Q: A tyrosine on one strand of the target, a Streptomyces protein of peptidase inhibitor family I36, lies at the heart of the site this nanobody is modelled against.

The target sequence is MTSTRNSRIAAMAAGGVLALTAALGSGAGAASAGERAWAGCERGEICVYSGPGGTGTRCDWYPDDPDWLTGAETCTIRVRSIWNNGEAGGFDDVKFYFDTDYRNYYACARNQWRGETGPDAGVKLRSHRWSKTC

The starting nanobody is QVQLVESGGGLVQAGGSLRLSCAASGFTFSNYIVHWYRQAPGKEREWVAAINWSSGSTHYADSVKGRFTISRDNAKNTVYLQMNSLKPEDTAVYYCNVIDPDFGKNGEGYWGQGTQVTVSS

How do they meet?

A: With each chain numbered sequentially, not by an antibody scheme, target Tyr106 is surrounded by binder Ile33 and His35 from CDR1 and Ile99 and Phe103 from CDR3. Binder Trp47, Ala50 and His59 cover target Phe98, while the CDR3 backbone hydrogen-bonds to that of target Cys108. All structures and binding effects here are computed, not measured, and may be mistaken.

Q: How does the binder mutant Phe103→Tyr compare with the starting design in affinity?

A: It is predicted to fall short. Binder Phe103 nestles against target Tyr106, Ala107, Cys108, Ala109 and Trp113. An added hydroxyl may be unwelcome in this largely nonpolar patch, but the mutant yields no reliable placement in which to check that.

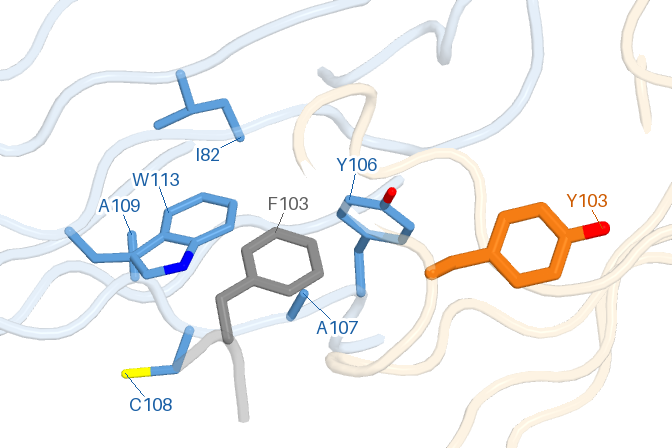
Phe103→Tyr is laid onto the earlier pose near target Tyr106, Cys108 and Trp113, with the old side chain gray, the new one orange and target residues blue. Here and below, any dashes link polar atoms that lie close in one sampled model; the text counts only contacts that most of the models share.

Q: Does Asp102→Tyr compromise recognition of the target?

A: Yes, predicted recognition suffers. In CDR3, Asp102 forms a salt bridge with target Arg110 and rests against target Cys134. Tyrosine cannot supply the negative charge, which is a plausible cause, although how this mutant sits is uncertain.

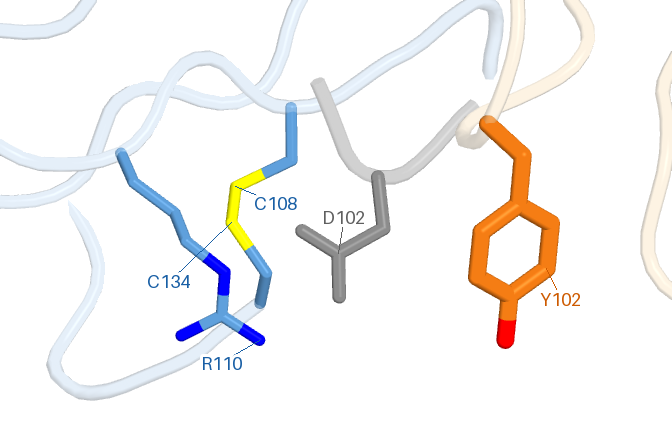
Asp102→Tyr is overlaid on the earlier pose beside target Cys108, Arg110 and Cys134.

Q: Describe how Gly104→Pro binds compared with the running best.

A: It is expected to bind more weakly. This CDR3 glycine only grazes target Trp113, and the mutant has no dependable pose. Proline restricts the backbone and removes its amide hydrogen, so it may disturb the shape of the loop.

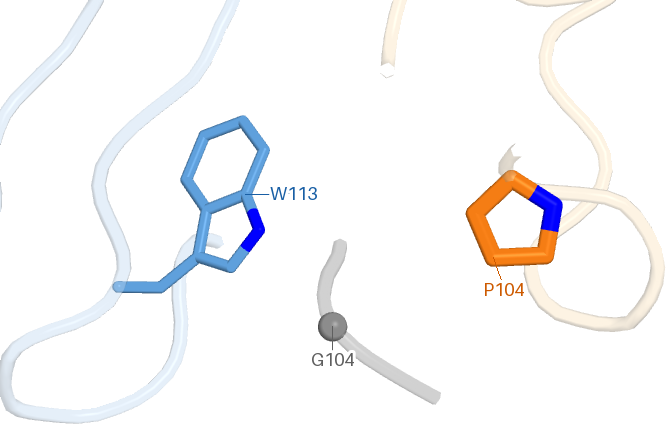
Gly104→Pro is superimposed on the earlier pose next to target Trp113.

Q: Imagine a binder differing from the running best only by Ala50→Leu. How would its affinity compare?

A: Its predicted affinity is far higher, and it becomes the running best. Both side chains at this CDR2 position touch target Phe98, but with leucine the pose shifts. Binder His35 moves from target Tyr106 to Pro119, and framework Trp47 gains contact with that proline and hydrogen-bonds through its backbone to target Asp120. Binder Tyr37 leaves target Pro119, and binder Phe103 leaves target Ala109. The larger hydrophobic side chain probably seats the whole face more favorably.

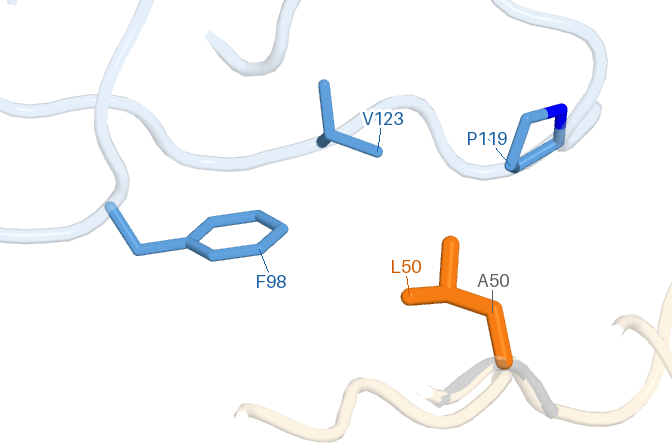
Ala50→Leu is shown near target Phe98, Pro119 and Val123, with the old binder laid onto the new pose.

Q: With Leu50 in place, how does Ser30→Asp measure up?

A: It closely matches the running best in predicted affinity and is not kept. Neither residue at this CDR1 position makes lasting contact with the target, so the new charge has no evident partner.

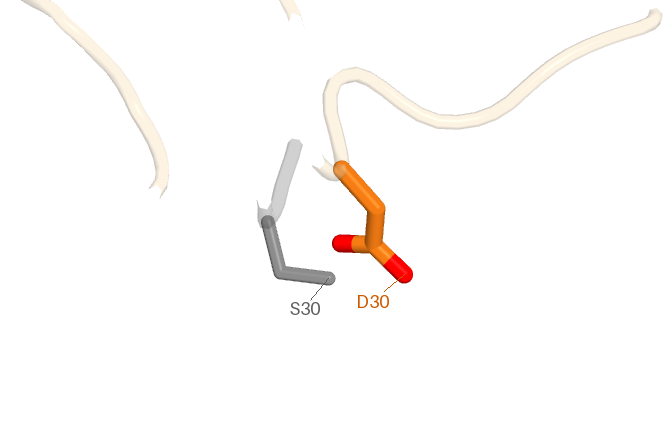
Ser30→Asp is shown with no target residue near enough to draw.

Q: Does Leu50→Ile impair recognition?

A: Yes, severely, according to the prediction. Isoleucine still meets target Phe98 and also reaches Tyr106. However, binder His35 loses target Pro119, and hydrogen bonds disappear between binder Trp47 and target Asp120 and between binder Ser55 and the target's Tyr105 backbone. Isoleucine is the same size as leucine but branches closer to the backbone, which suggests that shape matters here.

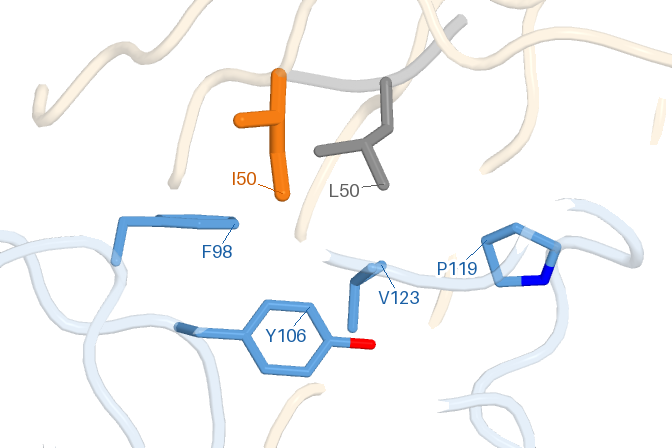
Leu50→Ile appears among target Phe98, Tyr106, Pro119 and Val123.

Q: Describe the binding of Ser57→Asp relative to the running best.

A: Modelled binding is much weaker. Ser57 in CDR2 lies against target Phe98, whereas aspartate contacts target Asn104 instead. Binder Tyr37 regains target Pro119, but binder Trp47, Asn52 and Ser55 lose their hydrogen bonds to target Asp120, Tyr106 and Tyr105, respectively. A carboxylate is costly to strip of water and may suit the aromatic surface poorly, unsettling its neighbors.

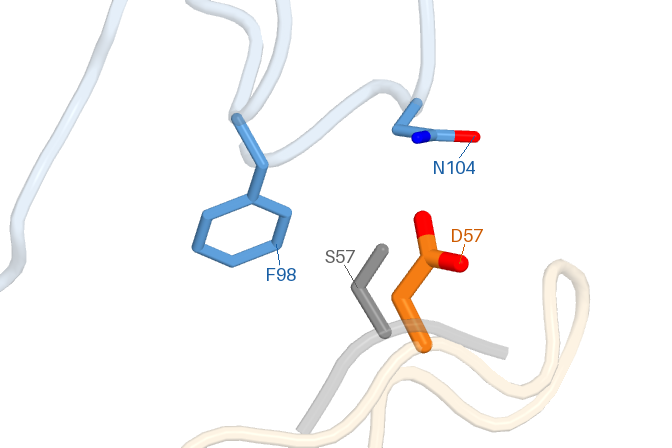
Ser57→Asp is drawn with target Phe98 and Asn104.

Q: Suppose the only change is Gly104→Tyr. What happens to affinity?

A: Computed affinity is far lower. The glycine just brushes target Arg110 and Trp113, and the mutant cannot be placed with confidence. Contacts therefore offer little explanation, though the loop may need glycine's small size or backbone freedom.

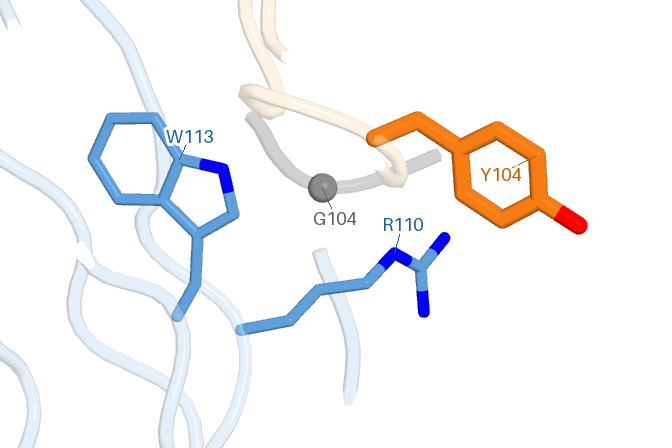
Gly104→Tyr is shown beside target Arg110 and Trp113.

Q: How does Pro101→Val compare with the running best?

A: It is predicted to outperform it, and Val101 is carried forward with Leu50. The CDR3 proline touches target Ala107 and shares a backbone hydrogen bond with target Cys108. Valine keeps the bond and gives up the Ala107 contact, so the contacts do not explain the gain. Valine favors extended backbones, which might help the loop pair with the target strand.

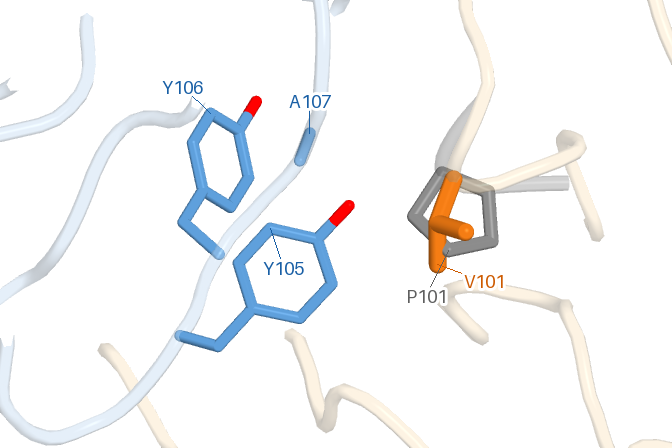
Pro101→Val appears alongside target Tyr105, Tyr106 and Ala107.

Q: On this new background, does Ser30→Asp compromise recognition?

A: No, predicted recognition is essentially unaffected. Once again, neither serine nor aspartate steadily engages the target, and Ser30 stays.

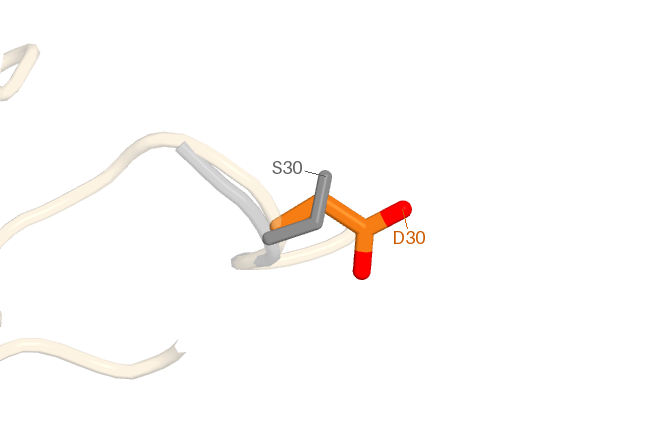
Ser30→Asp is pictured with no target residue within drawing range.

Q: Describe how Gly104→Leu binds by comparison with the running best.

A: It is expected to bind far more weakly. Glycine makes only a glancing contact with target Trp113, and leucine leaves the pose unresolved. Rigid, aromatic and aliphatic replacements all lose ground, which points to a need for glycine itself, perhaps to let the loop turn.

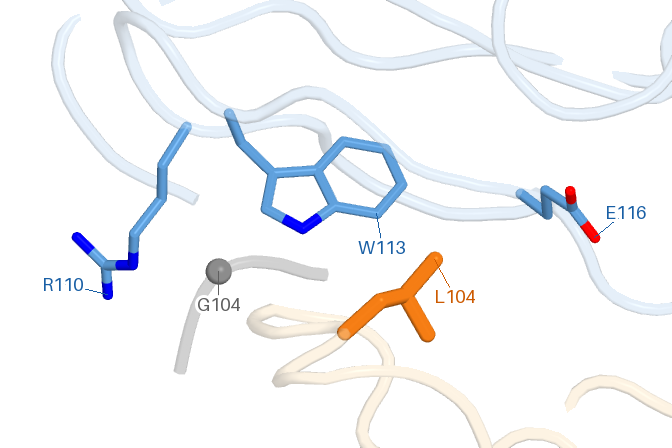
Gly104→Leu is laid onto the earlier pose near target Arg110, Trp113 and Glu116.

Q: Picture the running best with just Phe103→Leu. Where would its affinity stand?

A: Lower, by the prediction. Leucine retains the contacts with target Ala107, Cys108 and Trp113, along with the backbone hydrogen bond to Cys108, but no longer reaches target Tyr106. It appears to fill this patch less completely than the broad phenyl ring.

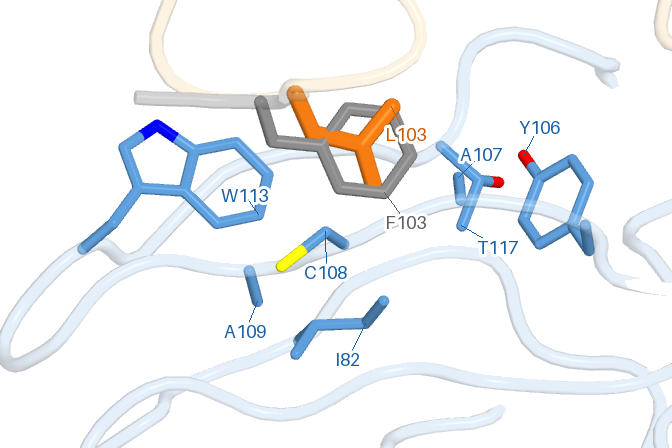
Phe103→Leu is shown amid target Ile82, Tyr106, Ala107, Cys108 and Trp113.

Q: How does Phe103→Tyr compare now that Leu50 and Val101 are present?

A: It falls far short in predicted affinity. The ring keeps its contacts with target Ala107, Cys108 and Trp113, but a hydrogen bond replaces the packing against target Tyr106. Its backbone bonds to target Arg110 as well as Cys108, while binder Trp47 loses target Ala121. The added hydrogen bonds may not repay the lost packing and the cost of burying a hydroxyl.

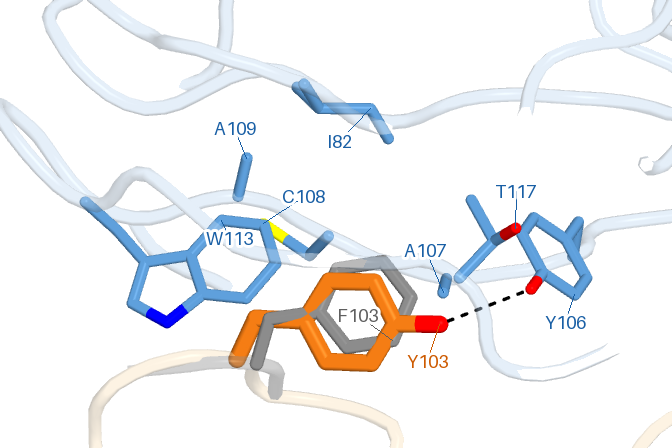
Phe103→Tyr is drawn among target Ile82, Tyr106, Ala107, Cys108 and Trp113.

Q: Does Ser55→Ala harm recognition?

A: No, predicted recognition improves, and the mutation joins the running best. Ser55 in CDR2 hydrogen-bonds to the backbone of target Tyr105, whereas alanine rests against that residue. The contact between binder Trp47 and target Ala121 is lost. A hydroxyl can also bond to water, so its bond to the target may be worth less than a snug methyl group.

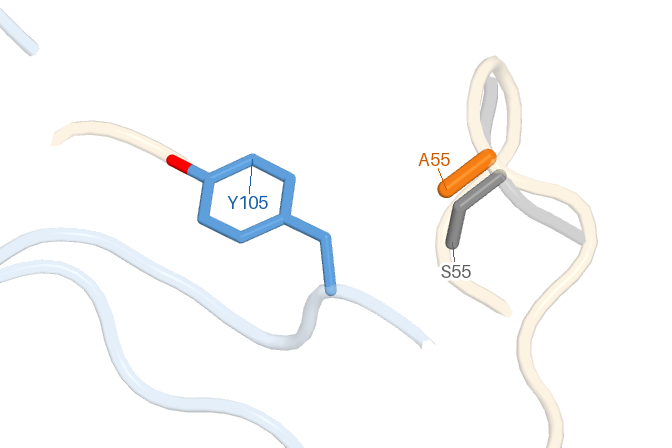
Ser55→Ala appears next to target Tyr105.

Q: Describe how Leu50→Ser binds compared with the running best.

A: Its modelled binding is much weaker. Leucine now lies against both target Phe98 and Tyr106, while serine scarcely reaches Phe98. Binder Trp47 loses its bond to target Asp120, and binder Ser57 and His59 part from target Phe98 and Val123, respectively. Binder Tyr37 gains contact with target Pro119, and binder Phe103 a backbone bond with target Arg110, but these apparently cannot compensate. Serine seems too small and polar for this spot.

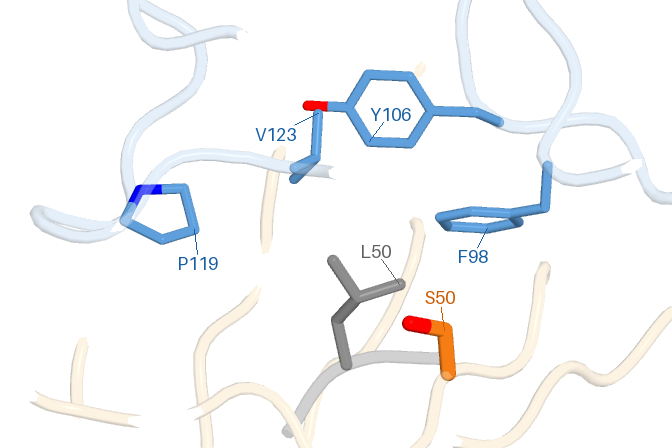
Leu50→Ser is shown with target Phe98, Tyr106, Pro119 and Val123.

Q: Which design is best overall?

A: The one carrying Ala50→Leu/Ser55→Ala/Pro101→Val, which is predicted to bind far better than the starting nanobody.

Its sequence is QVQLVESGGGLVQAGGSLRLSCAASGFTFSNYIVHWYRQAPGKEREWVALINWSAGSTHYADSVKGRFTISRDNAKNTVYLQMNSLKPEDTAVYYCNVIDVDFGKNGEGYWGQGTQVTVSS

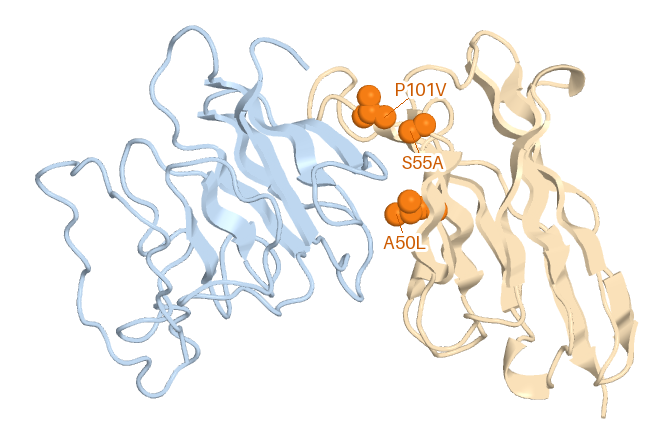
The whole final complex shows the target in pale blue and the binder in pale orange, with the changed side chains Leu50, Ala55 and Val101 as orange spheres.

Q: What does this target want from a binder?

A: The predictions favor well-fitted nonpolar contact with target Phe98, Tyr105 and Tyr106. On the binder, that means leucine at 50, alanine at 55 and a small, neutral serine at 57. In CDR3 they favor Val101 and Phe103 pairing with the backbone of target Cys108, the phenyl ring spanning target Tyr106 and Trp113, acidic Asp102 facing target Arg110, and glycine at 104.

The final model also has binder Ile33 on target Tyr106, His35 and Trp47 on target Pro119, His59 on target Phe98, and Asp62 in a salt bridge with target Arg78, although no mutant tests these positions directly. The backbone bond from binder Trp47 to target Asp120 looks worth preserving, since it arrives with Leu50 and vanishes in the weaker mutants at 50 and 57.

The predictions argue against isoleucine or a small residue at binder position 50, aspartate at 57, tyrosine at 102, tyrosine or leucine at 103, and added bulk or rigidity at 104. Aspartate at 30, away from the target, brings no expected benefit.